# How a nanobody sits on a Burkholderiaceae thioesterase domain

The starting design is a 122-residue nanobody that lays its CDR3 along a strand of the target, a thioesterase domain-containing protein from Burkholderiaceae, while CDR1 and CDR2 rest against a nearby helix. All structures and binding outcomes here come from computation, not experiment.

Target sequence: MLINHTPWFVLHRPRPRATHRLFCFPYAGGGSLLYRSWAFDLPDWLEVVAIEPPGRQTRFAEAALTSLDTMCTALATAAAGLLDKPFGTFGYSLGSVVSIEWTRELARRGLPPPSHAFSAAHRAPHVAPSGPPAHRLSDPELIEWLKAMGGTPAALLSEPEWLGHFLTSLRADLALADGYRVDTPFVLPCGLTVFGGLRDPHVASDALAEWARYSGGPFALHRFDGGHFFLQVWEQEIRNRVVAALTDPT

Starting nanobody: QWQLVESGGGLVQAGGSLRLSCTASGFTFGIDFSGWYRQTAGNEREWVAFIFSDGRTDYADSVKGRFTISRDNAKNTVYLQMNSLKPEDTAVYYCATLVTRRGPGITDKLYWGQGTPVTVSS

This is the structural model for those sequences.
């Protein structure tokens, strides 16, 4: 199987001798570049496989997907040659929804499950979403919504054309999870580690603790001082916890 | 040393009742929630019932109206009263709770008991 021949998976640093893979799912509006530093900064035994959704970066000419089922189906098909090693999943914000539902699609196909799942900055799937659907906001309103989540995306604000492209991708990705909520908690086929920001206005500590229902093995919840985008501040500590869970998942 | 010890399992006929107990030693039950899972042979572990720090409870649809979770903080014990038992309730039952630790940030970990088998005969 030739990893670099699918548009869905980007290996910023191929590691043919790695014993494990980590599939990394970006937040809404993001892409594979979010995880470039992870590919170099994580240990040699762990190969990072970054997800590149359609409608951005190398896939700019493709229409962005707005259906979660379509995305998870395509990802499961594209992953066929990449599940020959133990692997984990890491999803940030919306990427958590995609990664968890991808795990369920793998199970439906009888494909190998991850050995451990990681979810950051997202409520458990049965907890009601807070607030109105952001993908329907005007561009100025969506920018204010991003600011209220605990960050000003300074690089986005400095380039108006760049900001326009980002908002288009962001809106499409937010539509993927429009109305996403499971009625009944399910149990994953693996352990689960959850990360959250203590000052995240949209993801309360209770909504993070509810993820414990979904673990089929060891469970940990790590909360750090920060808003919704706490990853940028705590990146090394979060990577350390990812490595620890994949090597000693107690 | 931290332990969760389940008891009260065993063999019972359909329609019968059992009361499972889970006692924590070496720590106090977690503030956020405690609960019960079960696992049948060849299947994934499923959640059964949870009780939260504020006293809220929640149940899997398959056990609603038949099972009741409760907590006695003085005894550091969580209970599962299982009534109107069915053969489908046959499983190993596991107690679980979150335990909080401080460090860089706040960490909660889920701790499990060893499990107690329940068999419901037809």
């Amino acid at each position: 199987m030739l990893i670099n021949h699918t548009p869905w998976f980007v290996l910023h640093r191929p590691r043919p001798r790695a014993t494990h893979r980590l599939f990394c799912f970006p937040y809404a509006g993001g892409g594979s570049l979010l995880y470039r530093s992870w590919a170099f900064d994580l240990p040699d035994w762990l190969e990072v496989v970054a997800i590149e959704p359609p409608g951005r970066q190398t896939r700019f000419a493709e229409a962005a997907l707005t259906s979660l089922d379509t995305m998870c189906t395509a990802l499961a098909t594209a992953a066929a040659g990449l599940l020959d090693k133990p692997f984990g999943t890491f999803g940030y914000s919306l990427g958590s929804v995609v990664s968890i539902e991808w795990t369920r699609e793998l199970a439906r196909r009888g494909l190998p499950p991850p050995s451990h799942a990681f979810s950051a900055a997202h409520r458990a799937p049965h907890v009601a979403p807070s607030g109105p659907p952001a993908h329907r906001l005007s561009d100025p309103e969506l920018i204010e919504w991003l600011k209220a989540m605990g960050g000003t995306p300074a690089a986005l604000l400095s380039e108006p054309e760049w900001l326009g492209h980002f908002l288009t991708s962001l809106r499409a990705d937010l539509a993927l999870a429009d109305g996403y909520r499971v009625d009944t908690p399910f149990v994953l086929p693996c352990g689960l580690t959850v990360f959250g920001g203590l000052r995240d206005p949209h993801v309360a500590s209770d909504a993070l603790a509810e993820w414990a229902r979904y673990s089929g093995g060891p469970f940990a919840l790590h909360r750090f001082d920060g808003g919704h985008f706490f990853l940028q501040v705590w990146e090394q500590e979060i990577r350390n916890r990812v490595v620890a869970a994949l090597t000693d998942p107690t | 040393q931290w332990q969760l010890v389940e008891s009260g399992g065993g063999l019972v006929q359909a329609g019968g009742s059992l009361r499972l107990s889970c006692t924590a030693s070496g720590f106090t039950f977690g503030i956020d929630f405690s609960g019960w899972y079960r696992q049948t042979a060849g299947n994934e572990r499923e959640w059964v019932a949870f009780i939260f720090s504020d006293g809220r409870t929640d149940y899997a649809d398959s056990v609603k109206g038949r099972f009741t979770i409760s907590r006695d903080n003085a005894k550091n014990t969580v209970y599962l009263q299982m009534n109107s038992l069915k053969p489908e309730d046959t499983a190993v039952y596991y107690c679980a709770t979150l335990v909080t630790r401080r460090g860089p940030g706040i960490t909660d970990k889920l701790y499990w008991g060893q499990g107690t088998p329940v068999t419901v005969s037809s």

Numbering is sequential along each chain, with no antibody scheme applied. Binder residues I106, D108 and L110 pair backbone to backbone with target R223, L221 and F219, and D108 also forms a salt bridge with R223. At the helix, binder F33, F52 and F50 lean on target A212, E210 and R213 respectively, and binder D58 pairs with the charge of R213. Each design below is made from the best one so far, called the parent.

## CDR2 and the target helix

With F50W, the binder is expected to bind about as tightly as the parent. The larger ring keeps the contact with target R213 and also reaches A212, but the extra coverage brings no clear benefit. F50 stays.

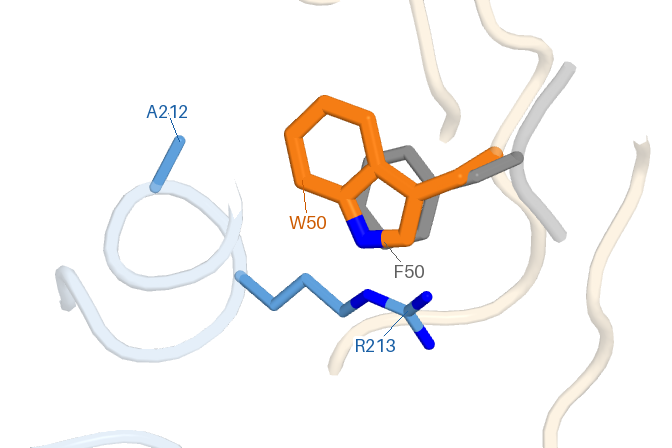
F50W beside target A212 and R213, with the old side chain in gray, the new one in orange and target residues in blue. In every panel, a dashed line is a polar contact in that particular model; the text goes by what most predictions agree on, which may be fewer bonds.

Under R56K+K109R, interaction with the target is predicted to be essentially unaffected. Binder R56 only grazes target E210, and lysine there finds no lasting partner. Over in CDR3, arginine at 109 lies against target A220 as lysine did. Both edits preserve charge, which may be why little changes, and neither is kept.

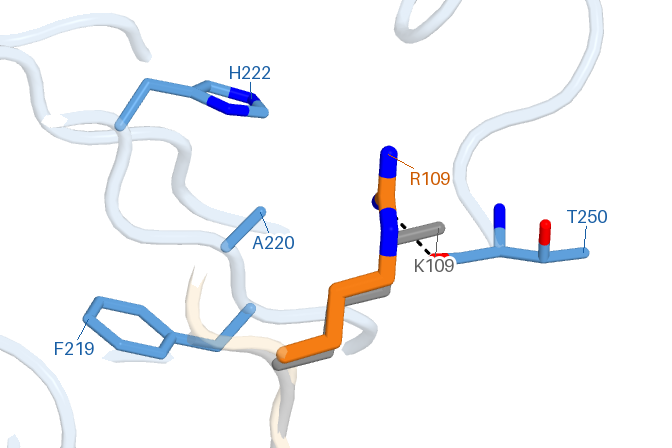
K109R with target F219, A220, H222 and T250.

## CDR3 along the target strand, and charges across the interface

Let's talk about G105H. It is predicted to help binding, and this design becomes the parent. Glycine merely brushes target R223 and F224, whereas histidine hydrogen-bonds to H222 and nestles against H222, F224 and E237. The ring probably fills space that glycine leaves empty. That seems to outweigh the contacts lost elsewhere, including hydrogen bonds from binder W47 and P104 to target P185 and R241.

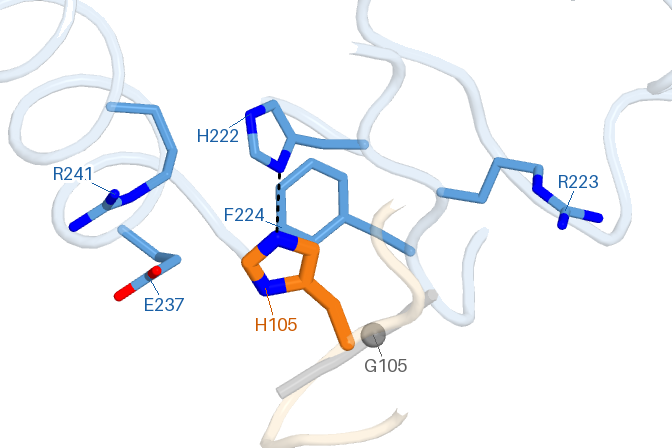
G105H among target H222, R223, F224, E237 and R241.

Flagging H105L+K109Y: it is modelled as looser than the parent. Leucine still touches target F224 but gives up H222 and E237, while tyrosine at 109 settles against target A220. Losing a flat, hydrogen-bonding ring at 105 is a plausible cause, although the edits are not separated. Both are dropped.

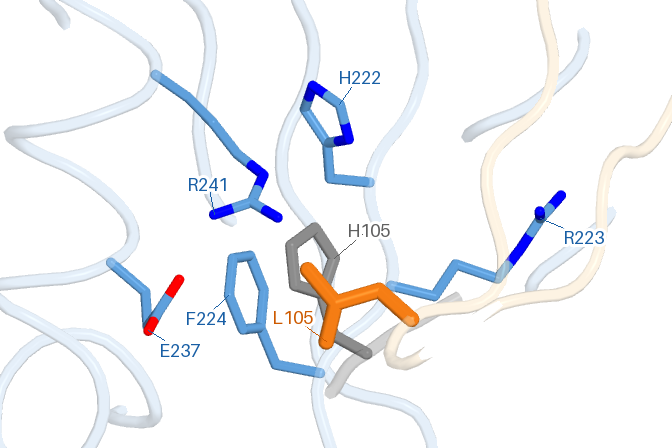
H105L among target H222, R223, F224, E237 and R241.

If T100W+D108M is introduced, the computed verdict is severe impairment, so the parent stands. In the parent, binder T100 hardly reaches target R223, while D108 forms a salt bridge with it and pairs with the backbone of target L221. The edited binder cannot be placed reliably, leaving no new contacts to interpret. The missing charge is a reasonable suspect, but the bulky tryptophan could also contribute.

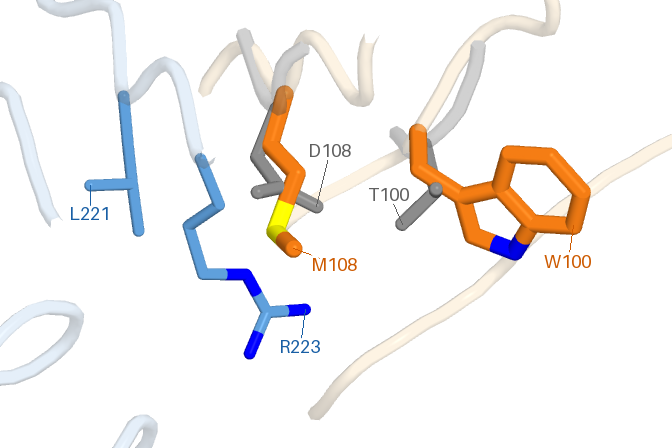
T100W+D108M with target L221 and R223.

Carrying R56Y+D58Q, the binder is predicted to interact far more weakly than the parent. In the current parent, binder R56 forms a salt bridge with target E210, and binder D58 with target R213. The edits neutralize both binder charges, and no dependable binding arrangement emerges. This suggests that charge matching helps seat CDR2, without showing which bridge matters more. Neither edit is kept.

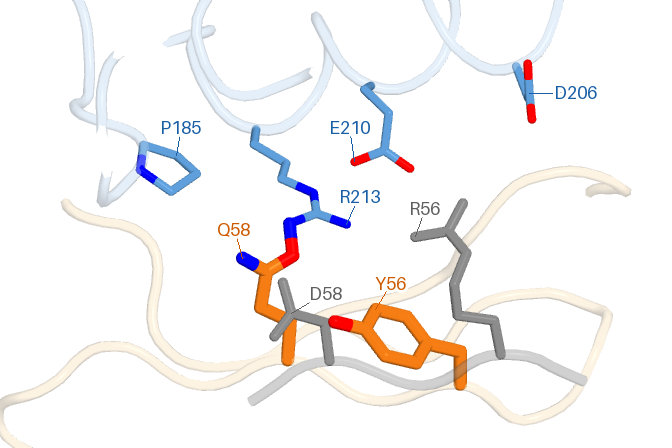
R56Y+D58Q with target P185, D206, E210 and R213.

With H105D+K109Y, the binder is expected to bind much less tightly, and both edits are dropped. Aspartate at 105 keeps the hydrogen bond to target H222 and the contact with F224, and even adds a salt bridge to R241, but it no longer lies snugly against H222 or E237. Tyrosine at 109 again meets target A220. Losing the ring and putting an acid near E237 may cost more than the bridge returns, though K109Y could share the blame.

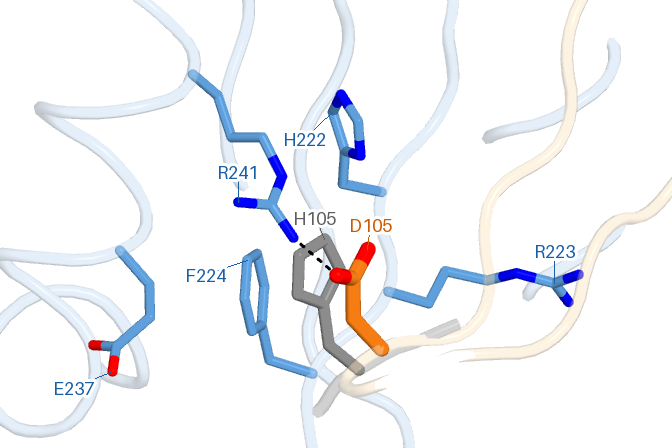
H105D among target H222, R223, F224, E237 and R241.

## CDR1, its neighbours and the CDR3 loop

Under D32K+F52Y, interaction with the target is predicted to be favoured, and both edits pass into the parent. Binder residue 32 trades its contact with target A209 for a salt bridge to D206, though the lysine also comes near the positive target R223. Tyrosine at 52 keeps its ring against target E210 and adds hydrogen bonds to E210 and R213, which phenylalanine's side chain cannot make. Elsewhere, binder Y37 and E44 gain contacts while R56 loses its salt bridge. Either edit, or both, could account for the gain.

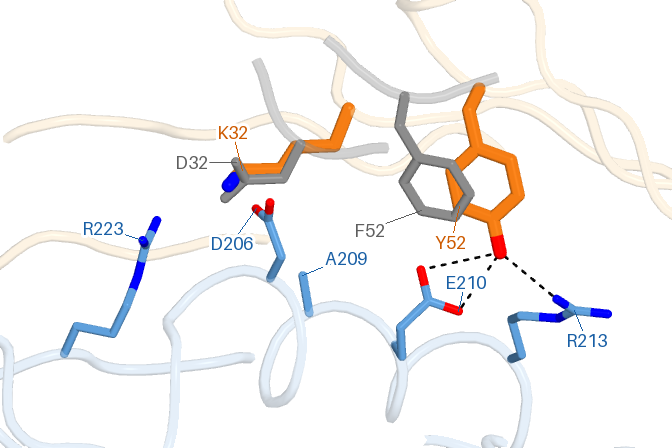
D32K+F52Y with target D206, A209, E210, R213 and R223.

Let's talk about F29G+P104K. It leaves predicted binding more or less where it is. Neither binder position holds a lasting contact with the target before or after, which probably explains why such different side chains are tolerated. The parent is unchanged.

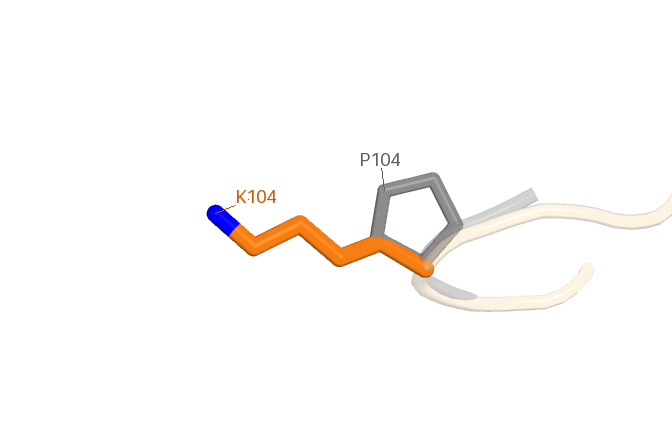
P104K, with no target residue near enough to be drawn.

Flagging D108Q: it is modelled as far looser than the parent and is discarded. Glutamine is polar but uncharged, so it cannot reproduce the salt bridge to target R223. The binder adopts a different pose, in which residue 108 leaves target L221, hydrogen-bonds to the backbone of target P114 and touches target S115. As a lone edit, this shows that the prediction depends on residue 108, probably because the aspartate helps hold CDR3 in register.

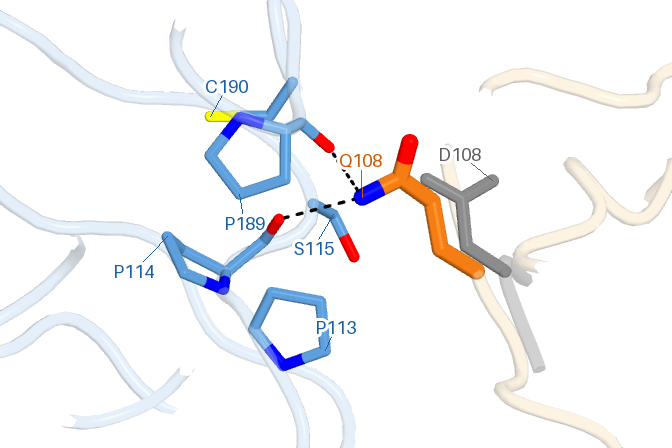
D108Q, with the old binder laid onto the new pose, near target P113, P114, S115, P189 and C190.

If F33Y+K109R is introduced, the computed verdict is a large loss of binding, so neither edit stays. Tyrosine at 33 retains the contact with target A212 and also reaches R213, hydrogen-bonding to its backbone. Residue 109 goes from skimming target F219 to resting on A220, with its positive charge close to target R241. Repulsion there is possible, but an earlier design tolerates K109R, and the contacts do not settle the cause.

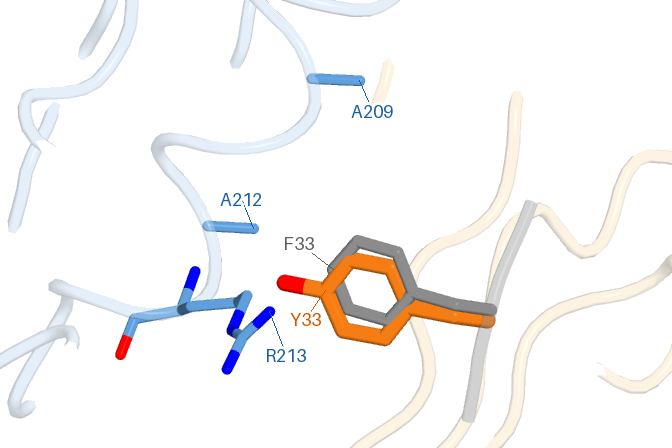
F33Y with target A209, A212 and R213.

Carrying H105W, the binder forms a predicted interaction that roughly matches the parent's. Tryptophan reproduces histidine's hydrogen bond to target H222 and its contacts with H222 and F224, and also touches E237. Both side chains offer an aromatic ring with a polar nitrogen, which may be what this spot needs. H105 stays.

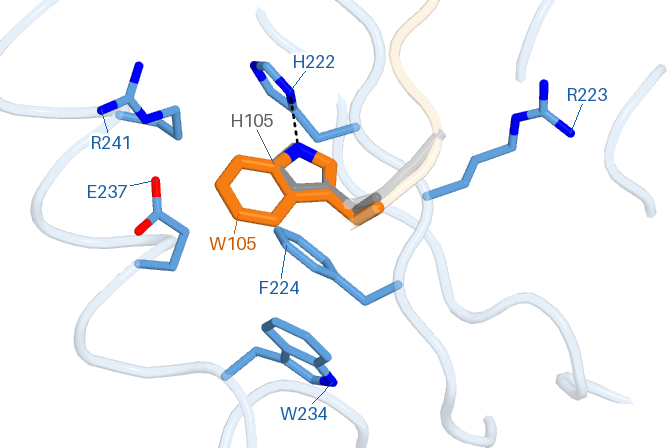
H105W among target H222, R223, F224, W234, E237 and R241.

## The helix face and the target's arginines

With F33D+T107D, the binder is expected to bind more tightly, and this design becomes the parent. Aspartate at 107 keeps threonine's hydrogen bond to target H222, presses against that residue and adds a salt bridge to R241. Residue 33 moves from target A212 to A209 as the pose shifts. Binder R56 regains its bridge to target E210, while binder Y37 and E44 let go of target V187 and P189. The added charge pair and the reseating on the helix are both plausible contributors.

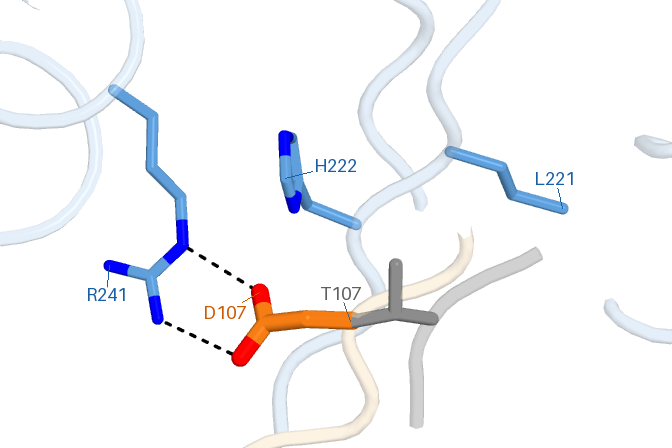
T107D with target L221, H222 and R241.

Under D33M, interaction with the target is predicted to be disfavoured, so D33 stays. Where aspartate sits against target A209, methionine only skims A209, E210 and R213. The pose shifts again: binder Y37 and E44 recover their earlier contacts, but binder Y52 leaves A209 and R56 loses its salt bridge. Position 33 therefore matters in its own right, perhaps because a short side chain lets CDR2 settle better on the helix.

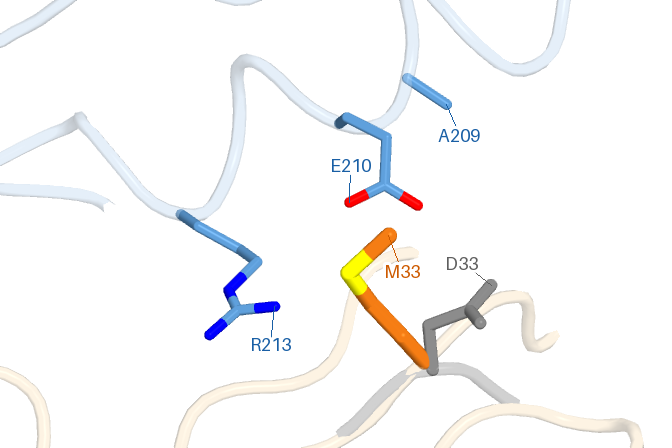
D33M, with the old binder laid onto the new pose, beside target A209, E210 and R213.

Let's talk about D107M+D108M. It hurts predicted binding badly and is not kept. The methionines still touch target H222 and L221, and the backbone pairing with L221 survives, but the salt bridges to R241 and R223 are gone. Nonpolar contact appears to be a poor substitute for acids facing these arginines.

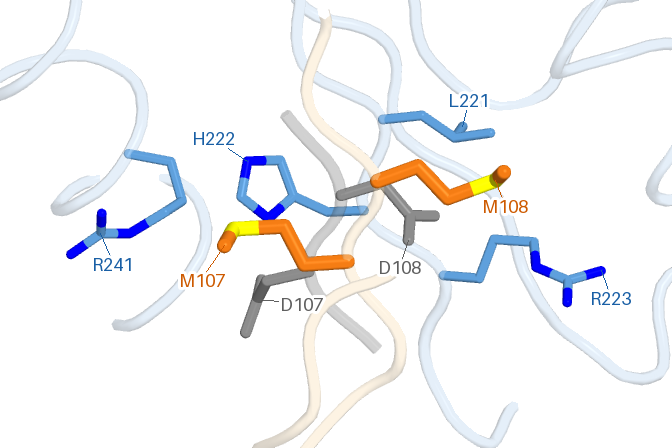
D107M+D108M with target L221, H222, R223 and R241.

Flagging D107T+K109Y: it is computed to be much looser than the parent, which stands. Threonine holds on to target H222 but cannot form the salt bridge to R241. Tyrosine at 109 exchanges lysine's hydrogen bond to the backbone of target T250 for contact with A220, and the pose shifts. The result fits a role for the acid at 107, although every design containing K109Y fares worse and that edit is never tested alone.

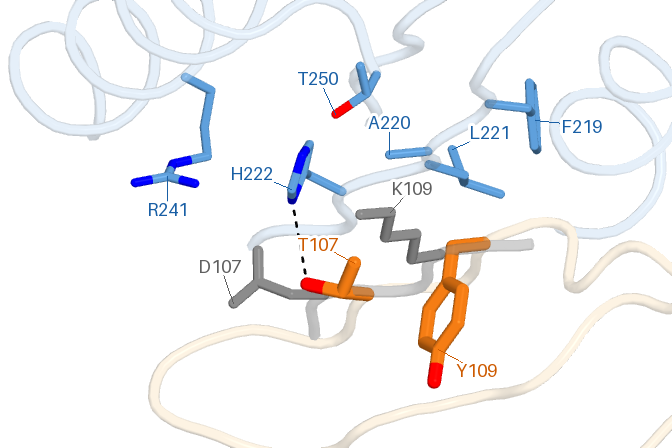
D107T+K109Y with target F219, A220, L221, H222, R241 and T250.

## What this target wants from a binder

The best design is the starting nanobody with D32K+F33D+F52Y+G105H+T107D. It is predicted to bind far better than the start, and its interface is modelled with confidence.

Final nanobody: QWQLVESGGGLVQAGGSLRLSCTASGFTFGIKDSGWYRQTAGNEREWVAFIYSDGRTDYADSVKGRFTISRDNAKNTVYLQMNSLKPEDTAVYYCATLVTRRGPHIDDKLYWGQGTPVTVSS

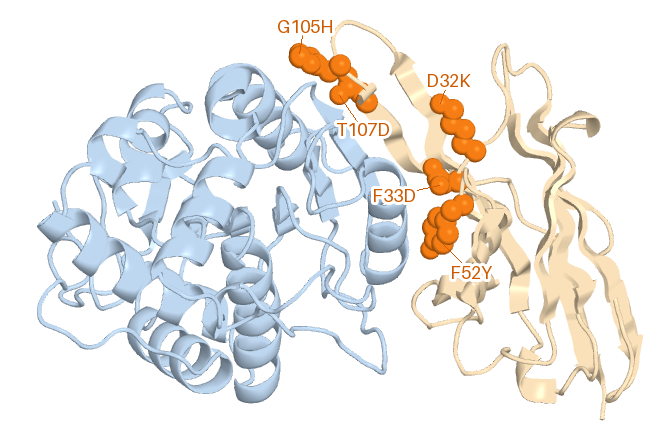
The whole final complex, with the target in pale blue, the binder in pale orange and side chains that differ from the start as orange spheres.

The predictions favour a CDR3 that pairs with the target strand through the backbones of I106, D108 and L110, with hydrophobic side chains covering target L198 and F219. They favour aspartates at binder 107 and 108, facing target R241 and R223, with the clearest evidence at 108. At binder 105, histidine or tryptophan suits the surface around target F224. In the final design H105 rests on F224, W234 and E237 without its hydrogen bond to H222, so the ring may matter more than that bond.

At the helix, the predictions favour aspartate over methionine at binder 33, along with binder R56 and D58 opposite target E210 and R213. K32 and Y52 are supported only as a pair, and their new polar contacts do not persist in the final pose. Binder positions 29 and 104 appear tolerant, and a larger ring at 50 adds little. The changes to avoid, going by these models, are neutralizing the CDR3 acids or the charged CDR2 pair and, less certainly, removing the ring at 105 or placing tyrosine at 33 or 109.